# Fitting a helical minibinder to a plant TIR domain

This site, on a TIR domain-containing protein from Asteraceae, mixes oily side chains with charges of both signs. A binder must cover the nonpolar surface without stranding a charge away from water. All structures and binding effects here are computed, not measured.

Target: MSSTPTSSVQKSFKHEVFLSFRGEDTRKNFVDHLYHALHSKGITTYKDDKNITKGGKIDDQLLRSIEESRLFIIVFSKNYANSSWCLDELVKIMECQKMKEHTAYPIFYDVEPTEVRHQTGAVKRAFVKHEKEDDAERWRDALKEAARSGWVGVEDHF

Starting minibinder: DDEADDRRFRLIARILEVLLELALEFAAKADDDDDDDDDEEESEEERRFIKAFARGQFNIAKKVFKRANPAKKPELRKFIRSAYALFVRVYRQ

Computed backbone of the complex, before any changes:
């Protein structure tokens, strides 16, 4: 056993996992199952239900919840990029991941990783209303980086 | 190797286990569907879930396996092999 247990060298995380998702696409079919399975394993998980009922801007409580989470599961879906709430979450998530104390873990639910990385297909259609917003470039960069971090070309089949 | 890095990989391994269990549960549900209409396709919802699981998880599982304690590699290999068999059954026929 270590002579200096965890308190002096560990970051304080309130949650092991933060779930970022578009509820319209995924809540009843995928995310609720994922949340319950994580919970049944004792993995403390933050599920951001506010993006369903609360339009508009993320607040300081959400930003703090992101900062206090060790790993981010990002469930990309066809309408994820339609939500400015999800995109603002994603920007913050990717900022946190750059600090190397956090990990982004993308999941591609009914979208291709290349659609997210290059904003094509369904993702392009979802993003179209954001094209002229000041934040559009930041949101595109976050989508590109998040899709790259979890998907690499697979030359090996095991 | 950094202790923080090791803790991160252990968390990822637990998440992979959860995702594999979910994929197997959905696959078993599709196989047990008694609505057998002459080669009817699986539920598109279950197929989308399994496909989403399969696309990114092998790369992550490979990273976890590479860093795993040698004593745990036989169990992790069994886990990865099960996930791959499910993937082949549904996605890469």
């Amino acid at each position: 056993m270590s002579s200096t247990p965890t308190s002096s060298v560990q970051k304080s995380f309130k949650h092991e996992v933060f779930l970022s998702f578009r509820g319209e696409d995924t809540r009843k079919n995928f995310v609720d199952h994922l949340y319950h399975a994580l919970h049944s394993k004792g993995i403390t998980t933050y599920k951001d239900d506010k993006n369903i009922t609360k339009g508009g801007k993320i607040d300081d409580q959400l930003l703090r919840s992101i900062e206090e989470s060790r790993l981010f599961i990002i469930v990309f879906s066809k309408n994820y990029a339609n939500s400015s709430w999800c995109l603002d979450e994603l920007v913050k998530i990717m900022e946190c991941q750059k600090m190397k104390e956090h990990t982004a873990y993308p999941i591609f639910y009914d979208v291709e990783p290349t659609e997210v990385r290059h904003q094509t297909g369904a993702v392009k259609r979802a993003f179209v209303k954001h094209e002229k917003e000041d934040d559009a470039e930041r949101w595109r960069d976050a989508l590109k980086e998040a899709a790259r971090s979890g998907w690499v070309g697979v030359e090996d089949h095991f | 190797d950094d202790e923080a890095d090791d803790r991160r990989f252990r968390l990822i391994a637990r998440i992979l286990e959860v995702l594999l269990e979910l994929a197997l549960e959905f696959a078993a549900k599709a196989d047990d569907d008694d609505d057998d209409d002459d080669d009817e396709e699986e539920s598109e919802e279950e197929r989308r879930f399994i496909k989403a699981f399969a696309r990114g998880q092998f790369n992550i599982a490979k990273k976890v396996f590479k860093r795993a304690n040698p004593a745990k590699k036989p169990e992790l290999r069994k886990f990865i092999r099960s996930a791959y068999a499910l993937f082949v059954r549904v996605y890469r026929q």

Binder helix 1 lies across target helix residues H33, L34, A37 and L38 and strand residues L71, I73 and Y105. Helix 2 reaches target F30, Y109 and E112. Each trial makes several swaps in the baseline, the best binder so far.

## E21→L, L22→R

Binder E21 forms a salt bridge with target K41, while L22 rests on target H33, L34 and A37. Predicted affinity decreases sharply, and no reliable pose emerges. Losing an ion pair and pushing a charge into a largely nonpolar patch could both contribute.

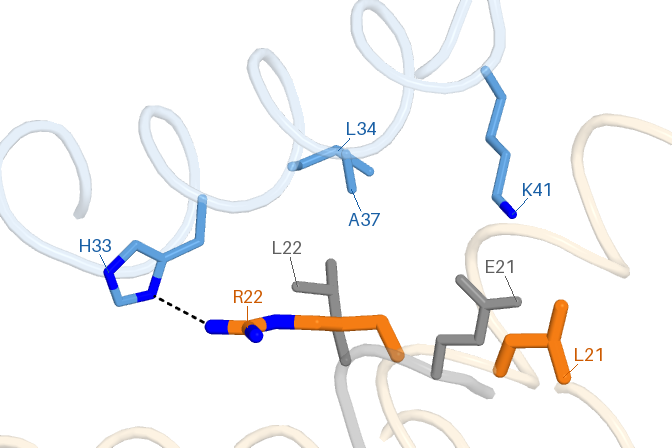
L22→R and E21→L by target H33, L34, A37 and K41, with old side chains gray, new ones orange and target residues blue. Only one of the repeated predictions is pictured each time, with dashes for its possible hydrogen bonds; the discussion ignores those that don't recur across predictions.

## R8→E, I15→L, F49→W, F58→K

The outgoing residues touch the target at T103 (R8), L71, I73 and Y105 (I15), F30 (F49) and F158 (F58). These swaps are expected to hurt badly. With no dependable pose, altered shape and altered charge remain equal suspects.

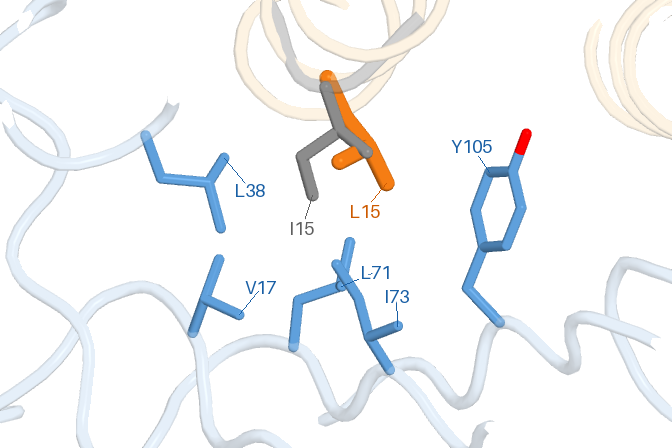
I15→L among target V17, L38, L71, I73 and Y105.

## L19→H, E21→F, F26→K, K51→A

L19 sits against target Y105 and I107, E21 pairs with target K41, and F26 meets target H33. K51 has no lasting contact. The modelled interface deteriorates severely, leaving placement uncertain. Making two hydrophobic contacts polar is a plausible cause, as is losing the salt bridge.

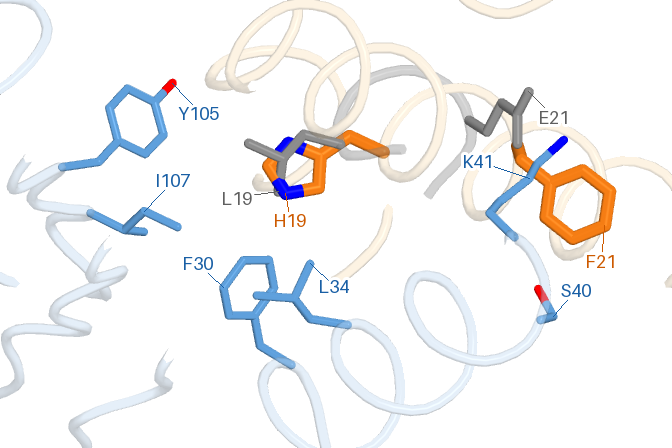
L19→H and E21→F near target L34, K41, Y105 and I107.

## R48→E, F49→L, R55→L, F58→D

R48 and R55 meet the target's acidic D110 and E112, while F49 and F58 touch its F30 and F158. Predicted affinity decreases, and the pose is unresolved. A more negative helix 2 probably suits this acidic loop poorly.

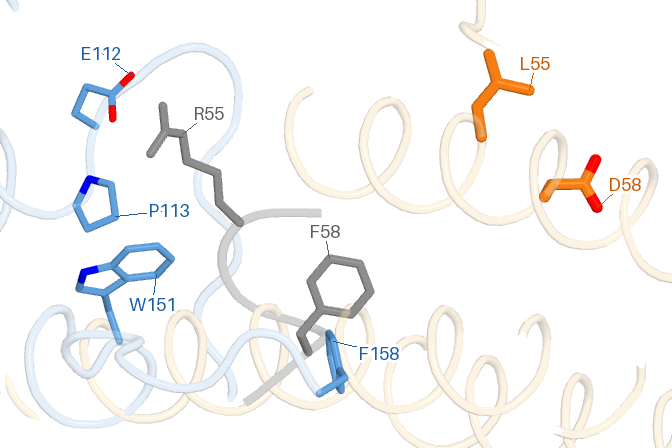
R55→L and F58→D, overlaid on the earlier pose, by target E112, P113, W151 and F158.

## R8→Y, R14→I, F26→Y, K51→R

R8 touches target T103 and F26 target H33, while K51 is free. R14 lies on target I43 and hydrogen-bonds to the target's K41 backbone. The combination is expected to hurt. Y8 keeps T103, Y26 moves to target F30, and I14 retains packing but cannot make arginine's hydrogen bond. Helix 2 also releases target V152 and F158, which may add to the cost.

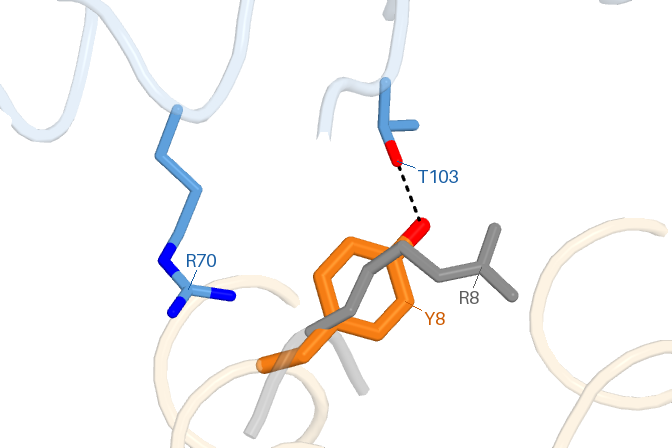
R8→Y beside target R70 and T103.

## I15→Q, L22→F, R48→H, F58→Y

I15 and L22 cover the target's nonpolar strands and helix, R48 touches its D110, and F58 its F158. Predicted affinity falls steeply, with no trustworthy pose. Glutamine may lack hydrogen-bond partners here, and phenylalanine may crowd the helix.

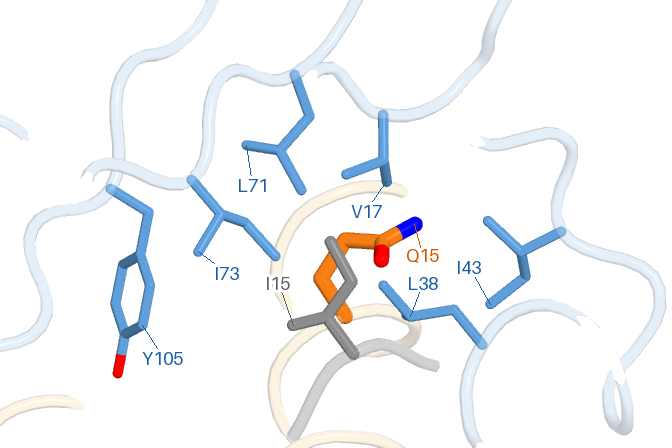
I15→Q among target L38, L71, I73 and Y105.

## I15→V, V18→F, I60→N, K62→R

I15 contacts target L71, I73 and Y105, V18 target A37, L38 and K41, and I60 target Y105. K62 has no steady partner. The modelled interface improves greatly, making this the baseline. In a shifted pose, V15 releases I73, F18 adds target L34, and N60 hydrogen-bonds to Y105 and touches target W151. Asparagine may suit the tyrosine's polar character, though no swap can claim the gain alone.

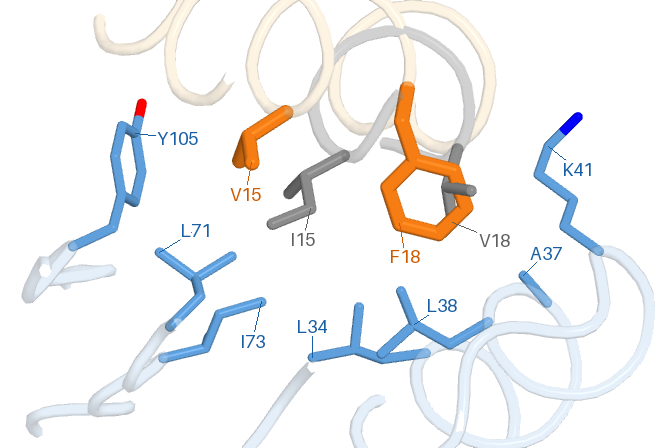
V18→F and I15→V near target L34, A37, L38, K41, L71 and Y105.

## F18→V, K72→Q

F18 spans target L34, A37, L38 and K41, whereas K72 makes no stable contact. Predicted affinity increases, and both swaps carry forward. The binder shifts again: V18 gives up L34, and R14 gains a salt bridge with target E16. The smaller residue may seat the helix better, suggesting that phenylalanine did not drive the preceding gain.

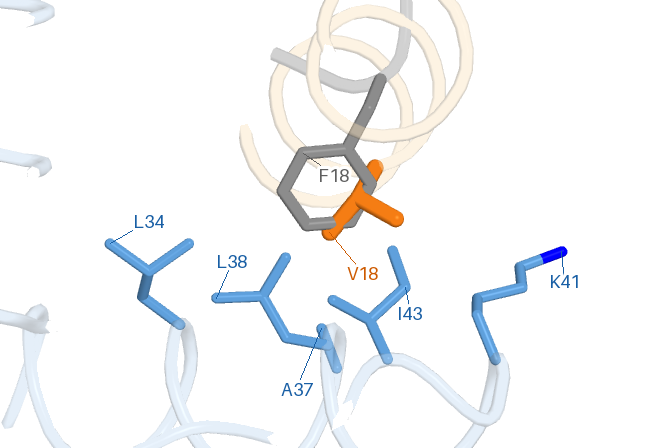
F18→V beside target L34, A37, L38, K41 and I43.

## R7→D, R14→Y, V18→A, Q57→M

R7 sits near the like-charged target R70, and R14 pairs with target E16. V18 lies on the target helix, and Q57 hydrogen-bonds to target Y105. The set is expected to hurt considerably. A18 keeps valine's partners, but D7, Y14 and M57 only graze the target. Losing two polar links probably outweighs any relief of repulsion.

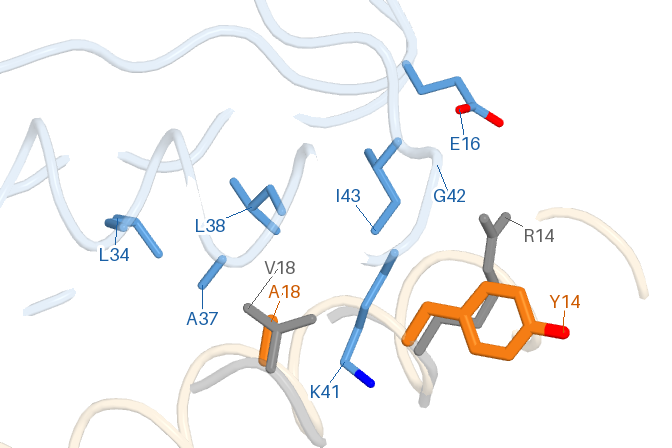
V18→A and R14→Y near target E16, A37, L38, K41 and I43.

## A4→E, L19→D

A4 has no regular partner, while L19 nestles against target L34, Y105 and I107. The modelled interface deteriorates markedly. E4 gains a salt bridge with target R70 and D19 a hydrogen bond to Y105, but the pose moves, and Q57 and N60 lose their bonds to that tyrosine. New polar contacts seemingly cannot repay placing a charge in an oily patch.

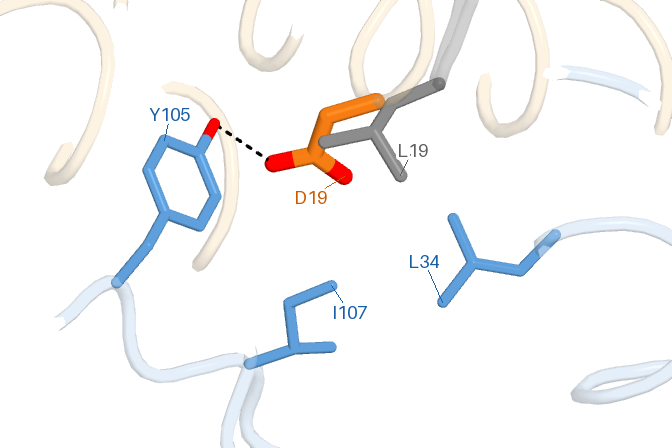
L19→D against target L34, Y105 and I107.

## R8→Q, K51→L, N59→G, K63→R

R8 touches target T103, while K51 and N59 lack steady contacts. K63 engages the target's G150 backbone, W151 and D156. Predicted affinity decreases. Q8 hydrogen-bonds to T103 and the target's R70 backbone, but R63 keeps only W151. Its lost polar links may be responsible, or glycine may loosen helix 2.

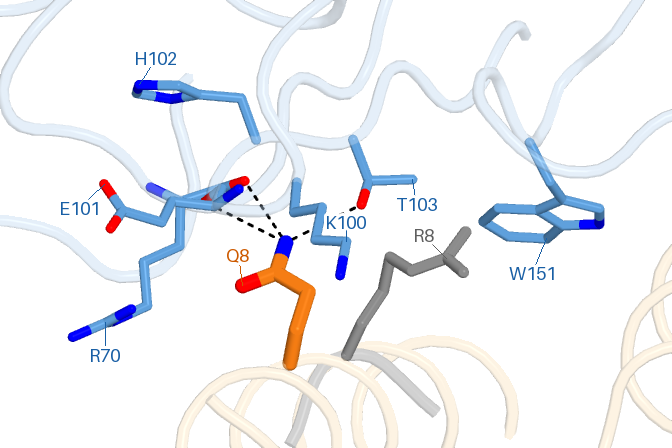
R8→Q near target R70, E101 and T103.

## L16→M, D33→P, E46→D, R67→Q

L16 touches target Y105, while D33, E46 and R67 pair with target K28, R27 and D156, respectively. Together the swaps are expected to hurt. M16 keeps its contact and D46 bridges both R27 and K28, but P33 and Q67 disengage. N60 trades its Y105 bond for one to the target's P106 backbone. Weaker anchoring around D156 is one possible explanation.

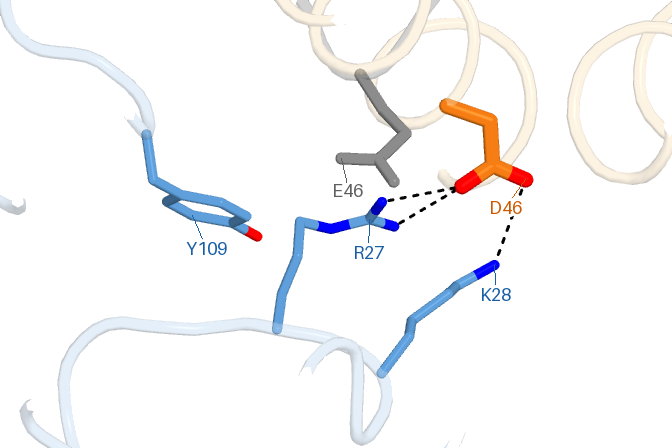
E46→D near target R27, K28 and Y109.

## I12→E, V18→Q, K63→R, R67→S

I12 touches target W151, V18 rests on the target helix, and K63 and R67 both pair with target D156. A large drop in predicted affinity follows. In the altered pose, E12 hydrogen-bonds to target T103, Q18 keeps only target K41, and both D156 bridges vanish. Glutamine likely fits poorly against target A37 and L38.

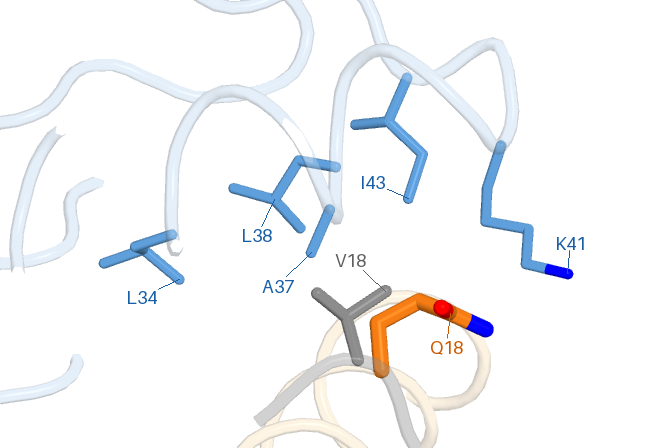
V18→Q beside target A37, L38 and K41.

## R14→Q, L19→A, F53→Y, K63→L

R14 and K63 pair with target E16 and D156. L19 covers target L34, Y105 and I107, and F53 target F30 and I107. The modelled interface deteriorates substantially as the binder moves. Y53 keeps its partners, but neutral Q14 and L63 lose the salt bridges. A19 scarcely reaches L34 and is probably too small.

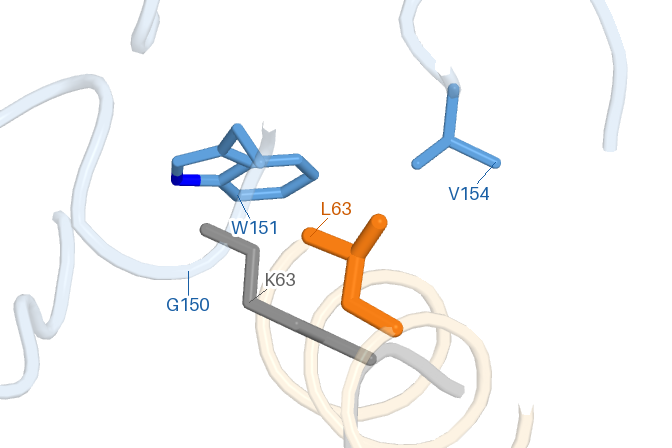
K63→L by target G150, W151 and V154, with the old binder overlaid on the new pose.

## R14→T, L16→F, L19→W, N60→I

R14 pairs with target E16, while L16, L19 and N60 converge on target Y105. This is expected to hurt greatly. The pose shifts, T14 loses the salt bridge, I60 loses asparagine's hydrogen bond, and neither new ring holds a contact. The rings may be too bulky to fit.

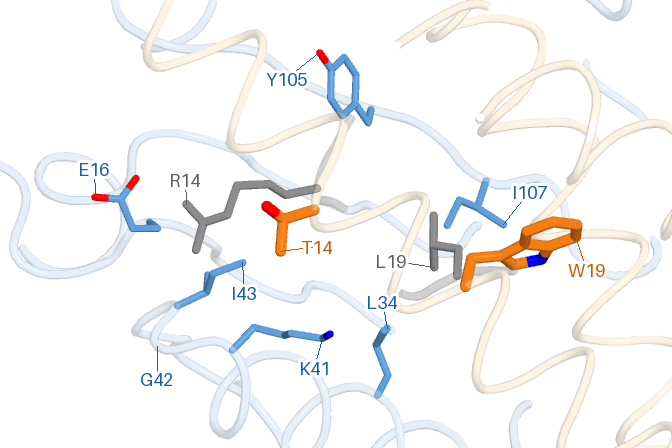
R14→T and L19→W near target E16, L34, I43, Y105 and I107.

## R8→Q, F53→L, G56→A, F87→Y

R8 touches target T103 and F53 target F30 and I107, while G56 and F87 have no steady contacts. Predicted affinity increases, giving a new baseline with a shifted pose. Q8 hydrogen-bonds to target R70 and T103, A56 meets target Y105 and I107, and Y87 reaches target V154, although L53 makes only slight contact. Alanine may fill a gap and steady the helix. Q8 made similar bonds in a less favorable variant, so they alone do not ensure a gain.

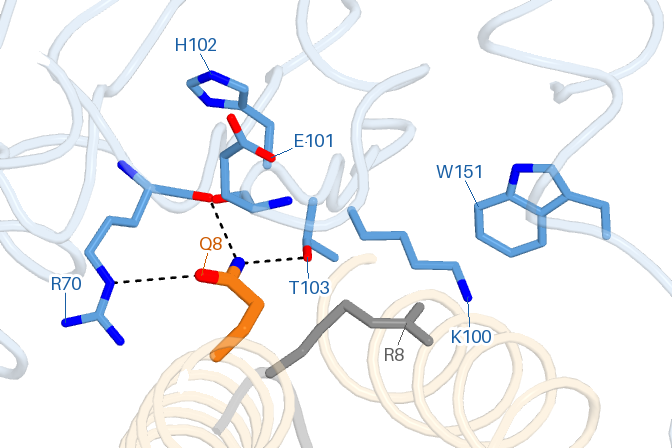
R8→Q beside target R70, E101 and T103.

## What this target wants from a binder

The best design carries R8→Q, I15→V, F53→L, G56→A, I60→N, K62→R, K72→Q and F87→Y. Its interface is modelled with confidence, and its predicted affinity is far above the starting binder's.

Final minibinder: DDEADDRQFRLIARVLEVLLELALEFAAKADDDDDDDDDEEESEEERRFIKALARAQFNNARKVFKRANPAQKPELRKFIRSAYALYVRVYRQ

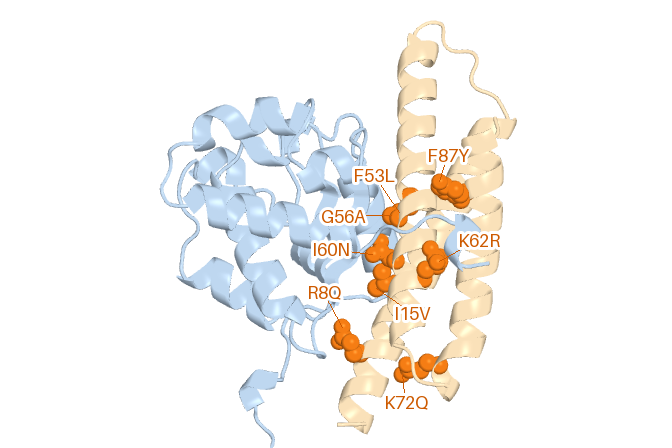
The final complex, with the target pale blue, the binder pale orange and changed side chains as orange spheres.

The predictions favor modest aliphatic side chains along helix 1: valine at binder positions 15 and 18, and leucine at 19 and 22. These cover the target's nonpolar helix face, L71 and Y105, with binder F26 and F49 alongside at target H33 and F30. Near target Y105 and P106, they favor a small A56 with hydrogen-bonding Q57 and N60.

Polar residues complete the interface. Binder R14, E21, E45, R48 and R55 pair with target E16, K41, R27, D110 and E112, respectively, while Q8 bonds to target R70 and T103, and K63 to target S149.

The predictions disfavor charge or polarity in the hydrophobic center, much larger or smaller residues at 19, and replacing R14, E21 or K63. Because swaps came in groups, these preferences are inferences about positions rather than isolated effects.